The starting design is a 119-residue nanobody (VHH) modelled against the FDX-ACB domain of the phenylalanine–tRNA ligase beta subunit from Pseudoalteromonas translucida. Nothing here comes from a binding experiment: every structure and outcome is predicted.

Target sequence: SKFPSNRRDIAILVQESVNIGDILTAIEKVGGNQLVDLNLFDVYKGKGIEPNYKSLAIALTLQSVDRTLEEKDINLVVDNVVATLAEQFNASLR

Starting nanobody: EVQLLESGGGEVQPGGSLRLSCAASGFTLSSYLMSWYRQAPGKQREWVSHIIIDGDTGYAESVKGRFTISRDNAKNTLYLQMSSLRAEDTAVYYCARANYSLGYILDVWGQGTLVTVKP

Folding the sequences together gives this model.
Amino acid sequence: SKFPSNRRDIAILVQESVNIGDILTAIEKVGGNQLVDLNLFDVYKGKGIEPNYKSLAIALTLQSVDRTLEEKDINLVVDNVVATLAEQFNASLR
Amino acid sequence: EVQLLESGGGEVQPGGSLRLSCAASGFTLSSYLMSWYRQAPGKQREWVSHIIIDGDTGYAESVKGRFTISRDNAKNTLYLQMSSLRAEDTAVYYCARANYSLGYILDVWGQGTLVTVKP
Repeated sequence: SKFPSNRRDIAILVQESVNIGDILTAIEKVGGNQLVDLNLFDVYKGKGIEPNYKSLAIALTLQSVDRTLEEKDINLVVDNVVATLAEQFNASLR
Repeated sequence: EVQLLESGGGEVQPGGSLRLSCAASGFTLSSYLMSWYRQAPGKQREWVSHIIIDGDTGYAESVKGRFTISRDNAKNTLYLQMSSLRAEDTAVYYCARANYSLGYILDVWGQGTLVTVKP
């Protein structure tokens, strides 16, 4: 695409038992065709994280094939991702 | 100054109902993902419900069918209607705002309002 891409990072807290692959699959489904790249770039378990939990840092890259995405377009996609992760995995924003 | 102020907590019998309010000032509530969280003594804070900017809502499995999130844009106020309350719902309840510019974090929290469910 010749239109700009936009990156947004999220940090979520999930139980250790939650499969990271299932999380990434759910993000791909809800992000749709505007989600052009998805990258888990950090997994953290240590000081500041409760036992049996882990923190995931995920980069979402958004782009449209036919226009420049506006801030509200990007925010709605990210909202839907966060909402889906909360509903399906009891994930919370850090 | 951006603020969230919860109210409506109190003591209630099992099976009872309460409505929590969260008054927002300093920003337009409907422009953000808004959430309710709760924290029981000795437990980790847990997500309860959210409403996103287009109005869609979501709920934790433990509260589905019993709790309803809503907002009143004219009053800039978020609500949590709780019914069929159980002992495990005893907690301090917080509302929170997501901020996209800081990596989509919860950047504003209220002071919390205590809900106690006792026999």

Numbering runs sequentially along each chain and follows no antibody scheme. The nanobody sits mainly on the target's helical stretch from N75 to E87. Binder residues L33, I52, I53 and Y100 gather around target D79, while W47 and H50 lie further along, by target E87. From CDR3, Y104 reaches target I10 on a strand and L106 meets target L93 in a loop. Each design below makes one substitution in the best design so far, called the parent.

## L33V

Binder L33, in CDR1, rests against target D79 and V82. Of the parent and the L33V variant, the better predicted binder is the parent, by a wide margin. The variant has no reliable placement on the target. Valine is still hydrophobic, but it is shorter and branches nearer the backbone, so it probably cannot fill the same space.

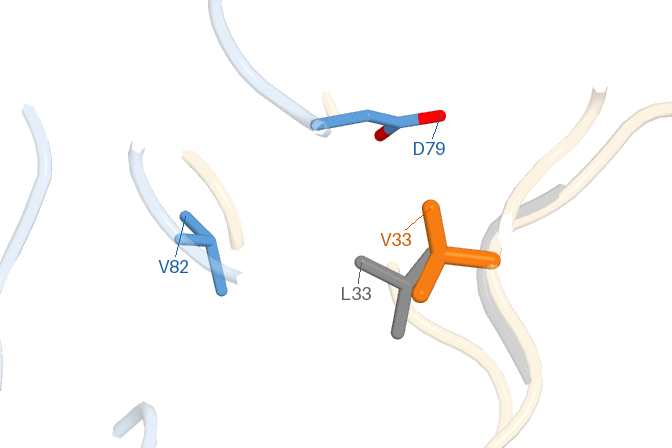
L33V is laid onto the parent's pose beside target D79 and V82, with the old side chain gray, the new one orange and target residues blue. Each close-up shows one of several predicted models, with close polar atoms joined by dashes; the description keeps to bonds found in a majority of the models.

## I53R

In CDR2, I53 touches target L76 and hydrogen bonds through its backbone to target D79. The I53R complex is predicted to hold together far less tightly than the parent's, and its geometry is uncertain. Arginine might seem a natural partner for D79, but a long, charged chain may sacrifice the hydrophobic fit that positions the backbone bond.

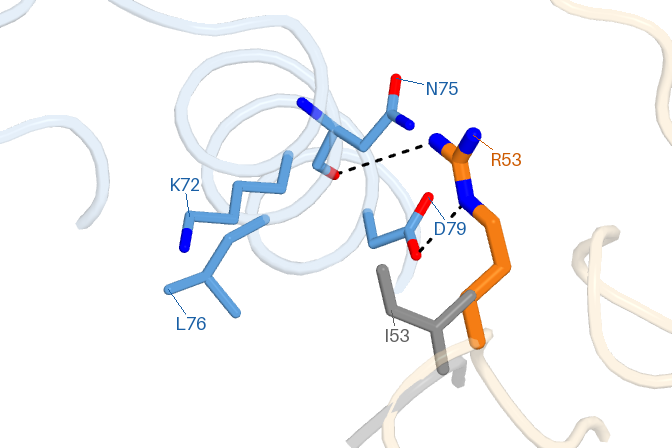
I53R is shown with target K72, N75, L76 and D79.

## G58Y

G58, also in CDR2, only grazes target E87. The binder with G58Y should bind much more avidly than the parent, and it becomes the new parent. The tyrosine lies against target A83 and E87 and hydrogen bonds to N80, while binder K64 gains a salt bridge to E87. The ring likely helps by covering helix surface that glycine leaves bare.

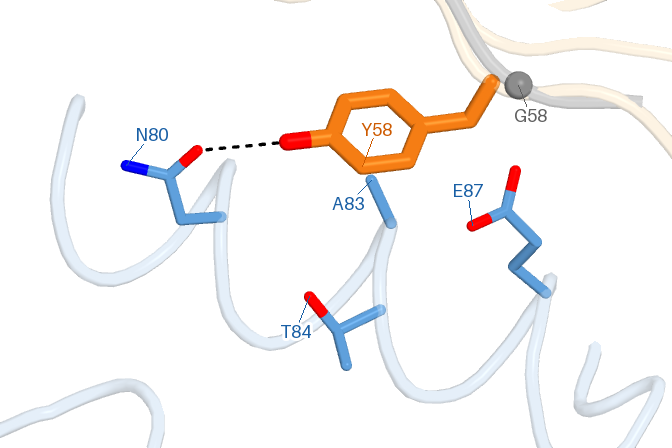
G58Y is shown with target N80, A83, T84 and E87.

## D56S

D56 is a CDR2 residue with no consistent target contact. Predicted binding strength for D56S is higher than for the parent, so the serine is carried forward alongside Y58. It makes no lasting contact either, so the contacts do not explain the gain. Removing a negative charge from a loop facing an acidic helix is one possible reason.

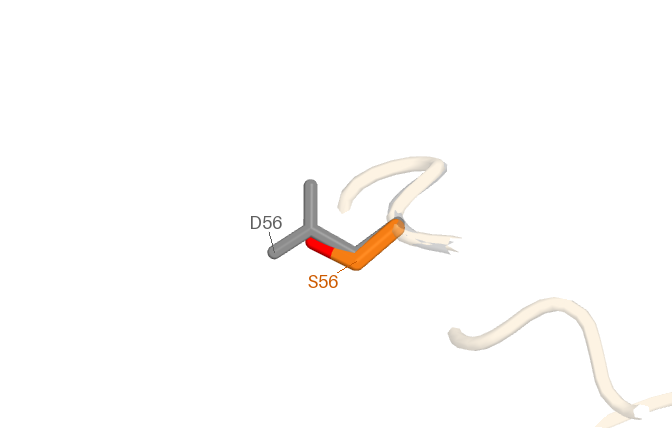
D56S is shown with no target residue near enough to draw.

## I105L

I105, in CDR3, just brushes target R94. With I105L, the modelled interaction keeps about the strength of the parent's, and isoleucine stays. Leucine does settle against R94, but the closer contact from this similarly sized hydrophobic side chain apparently adds little.

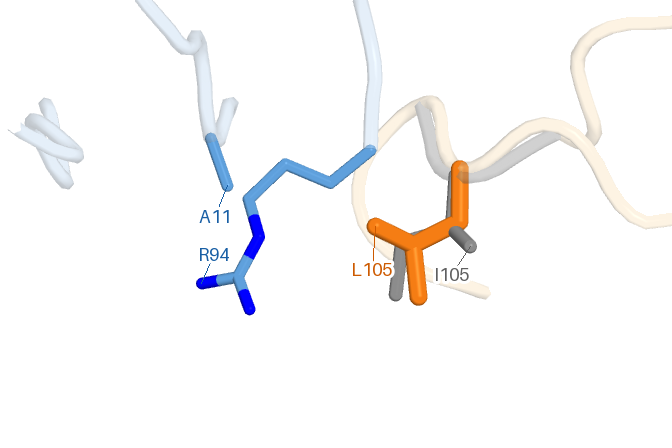
I105L is shown with target A11 and R94.

## Y58W

The parent's Y58 covers target A83 and E87 and hydrogen bonds to N80. Y58W appears to have little effect on predicted binding, so tyrosine is retained. Tryptophan covers the same residues without the N80 bond, and a backbone hydrogen bond from binder Y59 to target E87 also goes. This suggests that aromatic coverage matters more here than either bond.

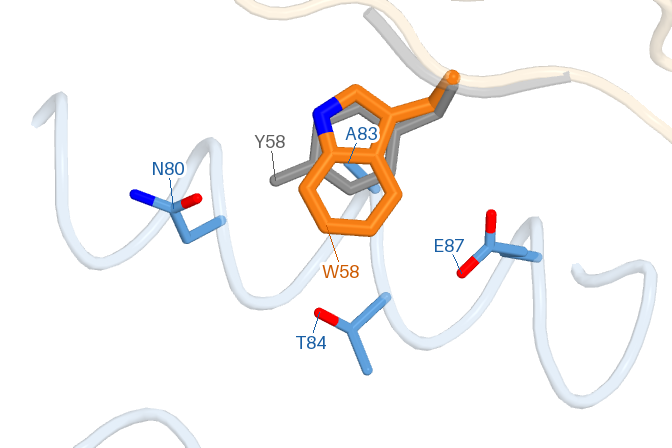
Y58W is shown beside target N80, A83, T84 and E87.

## Y104G

In the current parent, Y104 of CDR3 contacts target I10, V78, D79 and V82, with hydrogen bonds to D79 and the backbone of N75. Between the parent and Y104G, the better predicted binder is the variant, which becomes the parent and keeps Y58 and S56.

G104 forms backbone-to-backbone hydrogen bonds with D9 and A11 on the target strand. Binder Y100 now reaches target V78 and V82, and I105 rests on target R94. In exchange, binder Y37 loses its hydrogen bond to the backbone of target L93, and Y58 and Y59 lose their contacts with target E87. Removing the ring plausibly lets CDR3 pair with the strand while Y100 takes over part of the vacated helix surface.

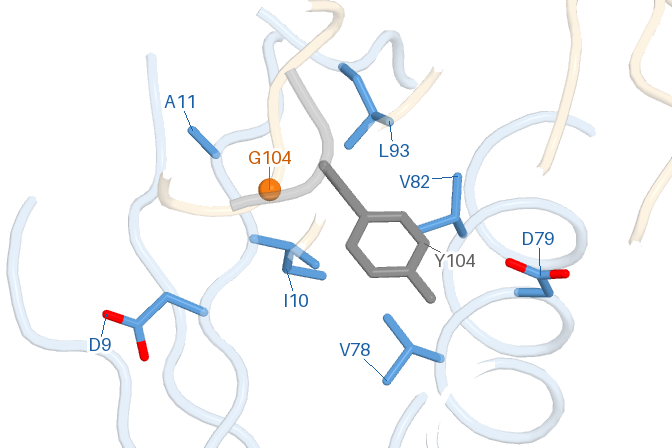
Y104G is shown with target D9, I10, A11, V78, D79, V82 and L93.

## G104R

Binder G104 holds target D9 and A11 through its backbone. The G104R complex is predicted to be less tight than the parent's, so glycine stays. Arginine finds no stable contact, and binder I105 comes off target R94. Binder Y37 and Y58 regain their contacts with target L93 and E87, respectively, without making up the difference. As with tyrosine, a large side chain here seems to obstruct strand pairing.

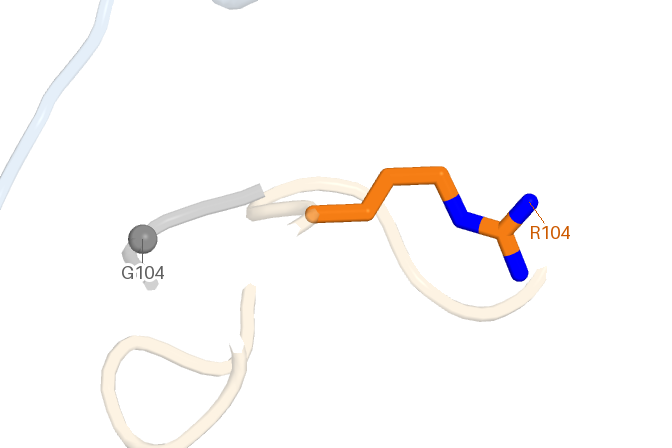
G104R is shown with the parent laid onto the new pose and no target residue close enough to draw.

## Y100N

Y100, in CDR3, lies across target N75, V78, D79 and V82 and hydrogen bonds to D79. The Y100N binder is expected to bind far less avidly than the parent. Asparagine makes no steady contact and the nanobody shifts, losing the packing of Y37 on target S92 and of I53 on target D79, along with the backbone bond from G103 to target A11. A small amide probably lacks the reach and surface to anchor the loop.

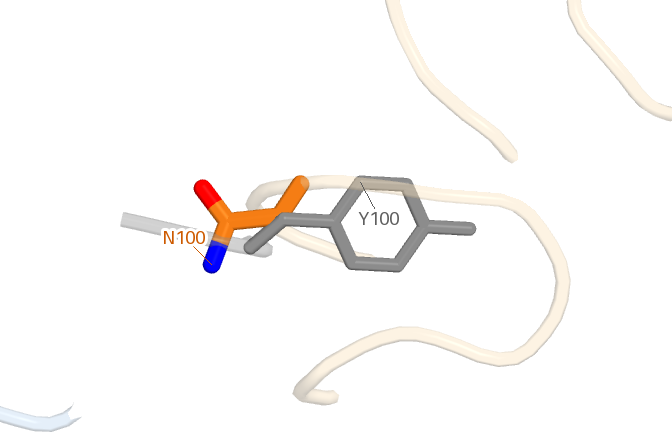
Y100N is shown with the parent superimposed on the new pose and no target residue within drawing distance.

## I52Y

I52, in CDR2, sits against target D79. Computed binding strength for I52Y is far lower than for the parent, and no dependable binding mode emerges. Although tyrosine could in principle hydrogen bond to an aspartate, its ring may be too bulky for this spot.

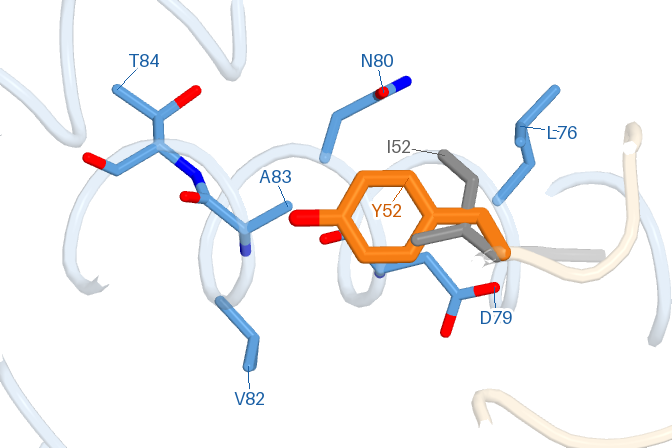
I52Y is laid onto the parent's pose among target L76, D79, N80, V82, A83 and T84.

## I52W

I52W puts an indole in place of the same isoleucine, which touches target D79. The modelled interaction loses a great deal of strength against the parent, and the variant cannot be placed with confidence. Both aromatics fare alike, which suggests that this position has room for a compact side chain but not a broad ring. I52 stays.

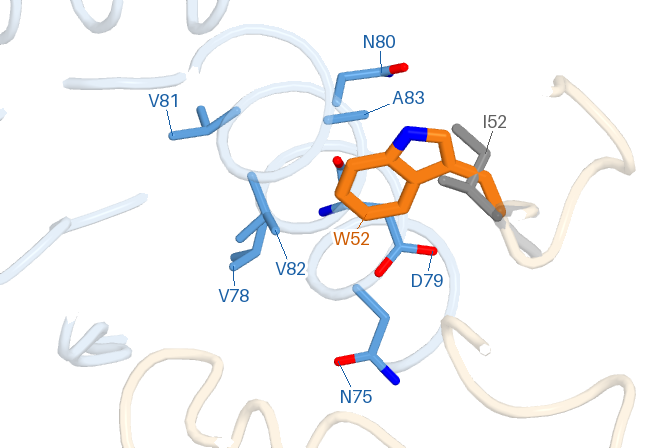
I52W is laid onto the parent's pose near target residues including V78, D79, V82 and A83.

## Y58F

In the present parent, binder Y58 touches only target A83. Y58F, which removes the hydroxyl, appears to leave predicted binding about the same, and the parent is unchanged. Phenylalanine contacts target A83 and E87. Together with tryptophan, it points to the ring as the useful part of the side chain.

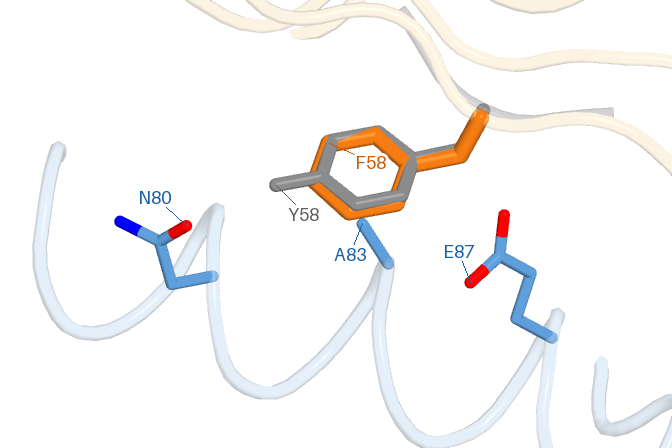
Y58F is shown with target N80, A83 and E87.

## Y100M

Y100M replaces the binder ring that spans target N75, V78, D79 and V82 with a flexible hydrophobic chain. Of the two designs, the parent is predicted to be much the better binder. The variant yields no trustworthy pose. Hydrophobicity alone seems insufficient, perhaps because methionine offers neither a flat face nor a hydroxyl for D79.

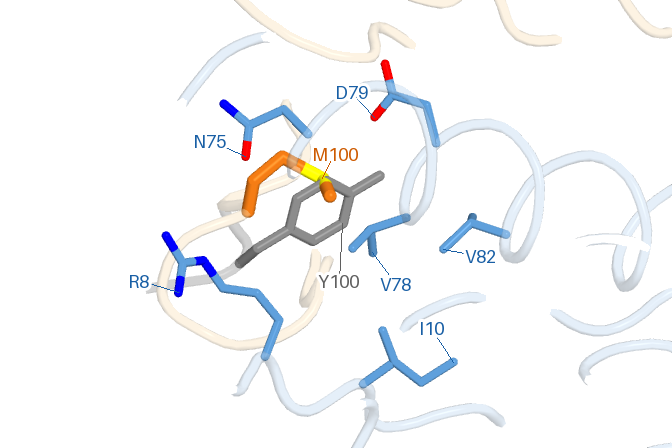
Y100M is laid onto the parent's pose with target R8, I10, N75, V78, D79 and V82.

## L33W

L33W enlarges the CDR1 side chain that meets target D79 and V82. The resulting complex is predicted to be far less tight than the parent's, with no well-defined arrangement. Tryptophan probably crowds the helix. Since the smaller valine also fares badly, the position looks sensitive to size in both directions.

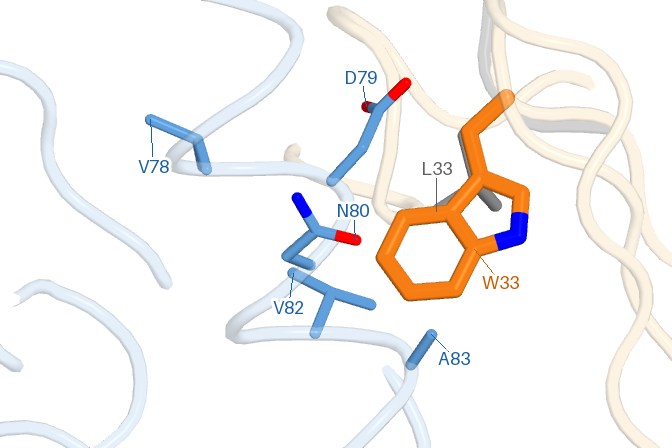
L33W is laid onto the parent's pose with target V78, D79, N80, V82 and A83.

## Y100D

Binder Y100 hydrogen bonds to target D79 and covers the neighboring V78 and V82. With Y100D, the nanobody is expected to bind far less avidly than the parent, and where it would sit is unclear. Aspartate could repel D79, but neutral asparagine and methionine also do poorly, so losing the tyrosine is the likelier common cause.

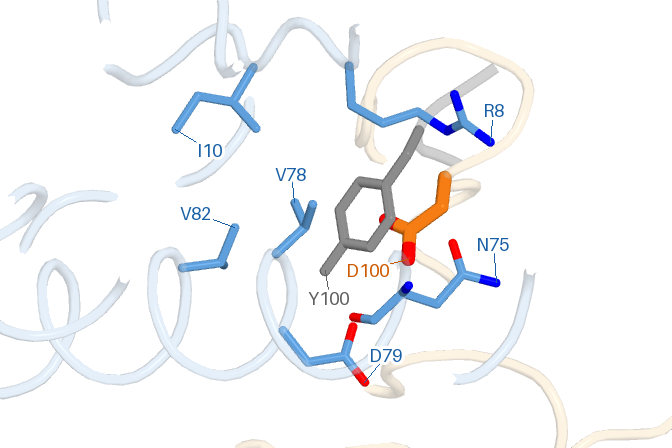
Y100D is laid onto the parent's pose beside target R8, I10, N75, V78, D79 and V82.

## Y58P

Y58P exchanges the CDR2 ring resting on target A83 for proline. Modelled binding strength is lower than for the parent, so tyrosine stays. Proline touches target A83 and E87, but binder K64 loses its salt bridge to E87. Binder H50 moves from target A83 to V82, and Y37 regains its bond to the backbone of target L93. Proline's smaller surface and constrained backbone may unsettle this part of the interface, even though it touches the same residues as phenylalanine.

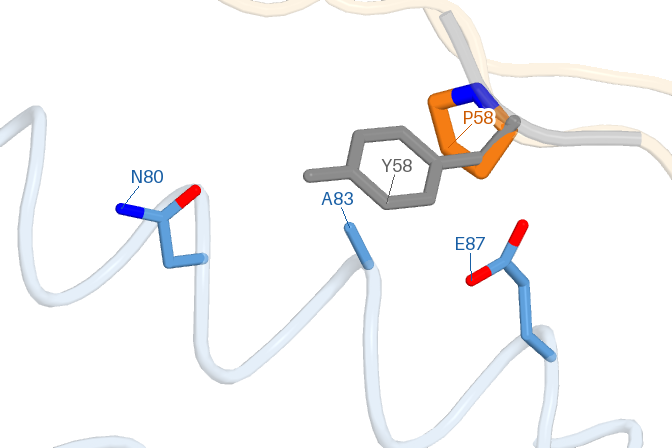
Y58P is shown beside target N80, A83 and E87.

## L33R

L33R places a positive charge where the binder's leucine contacts target D79 and V82. The predicted interaction loses much of its strength relative to the parent, and no convincing pose is found. Any attraction to D79 is presumably outweighed by the cost of fitting a long, charged side chain into a space suited to leucine.

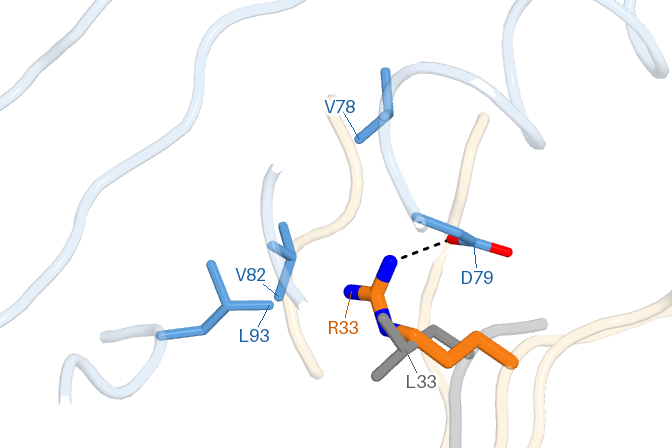
L33R is shown with target V78, D79, V82 and L93.

## L33Y

Here tyrosine replaces the CDR1 leucine lying against target D79 and V82. L33Y appears to impair predicted binding severely, and leucine is kept. The variant has no reliable pose from which to read contacts, but the result fits a snug site that takes a rigid ring poorly.

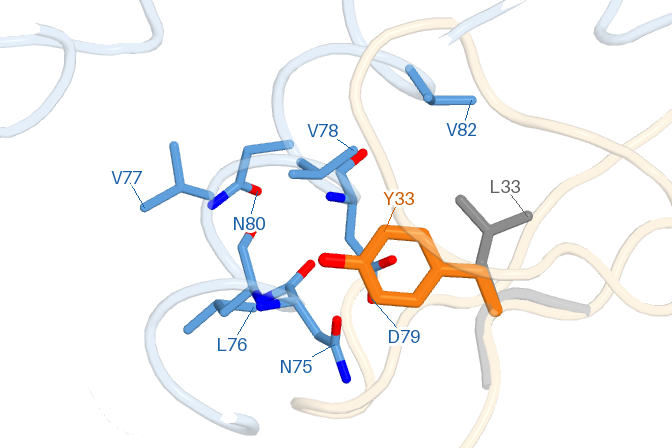
L33Y is laid onto the parent's pose near target residues including V78, D79, N80 and V82.

## What the target wants

The best design of the series carries G58Y, D56S and Y104G. It is predicted to bind far better than the start, with a confidently modelled interface.

Its sequence is: EVQLLESGGGEVQPGGSLRLSCAASGFTLSSYLMSWYRQAPGKQREWVSHIIIDGSTYYAESVKGRFTISRDNAKNTLYLQMSSLRAEDTAVYYCARANYSLGGILDVWGQGTLVTVKP

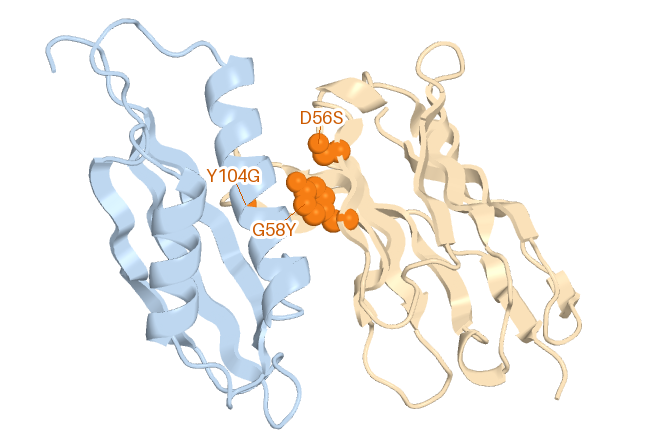
The whole final complex is shown with the target pale blue, the binder pale orange and the side chains that differ from the start as orange spheres.

The predictions favor a close-fitting cluster on the target helix around D79 and V82, made of binder L33, I52, I53 and Y100. The first three seem to need medium-sized aliphatic side chains, while Y100 supplies both a broad ring and a hydrogen bond to D79. Every replacement tried at these positions is predicted to be far worse. Avoid aromatics at 33 and 52, shortening 33 to valine, trading away the ring at 100, and putting arginine at 33 or 53 merely because an aspartate is nearby.

Around that core, the predictions favor an aromatic at binder position 58 over target A83, with tyrosine, phenylalanine and tryptophan about equal and proline worse. Serine is preferred to aspartate at 56, for no reason visible in the contacts, and isoleucine or leucine serves at 105. Framework residues Y37, Q44, W47 and K64 extend the interface, though none is varied here. At 104, the predictions favor glycine over bulky tyrosine or arginine, probably because it leaves the CDR3 backbone free to pair with the target strand at D9 and A11.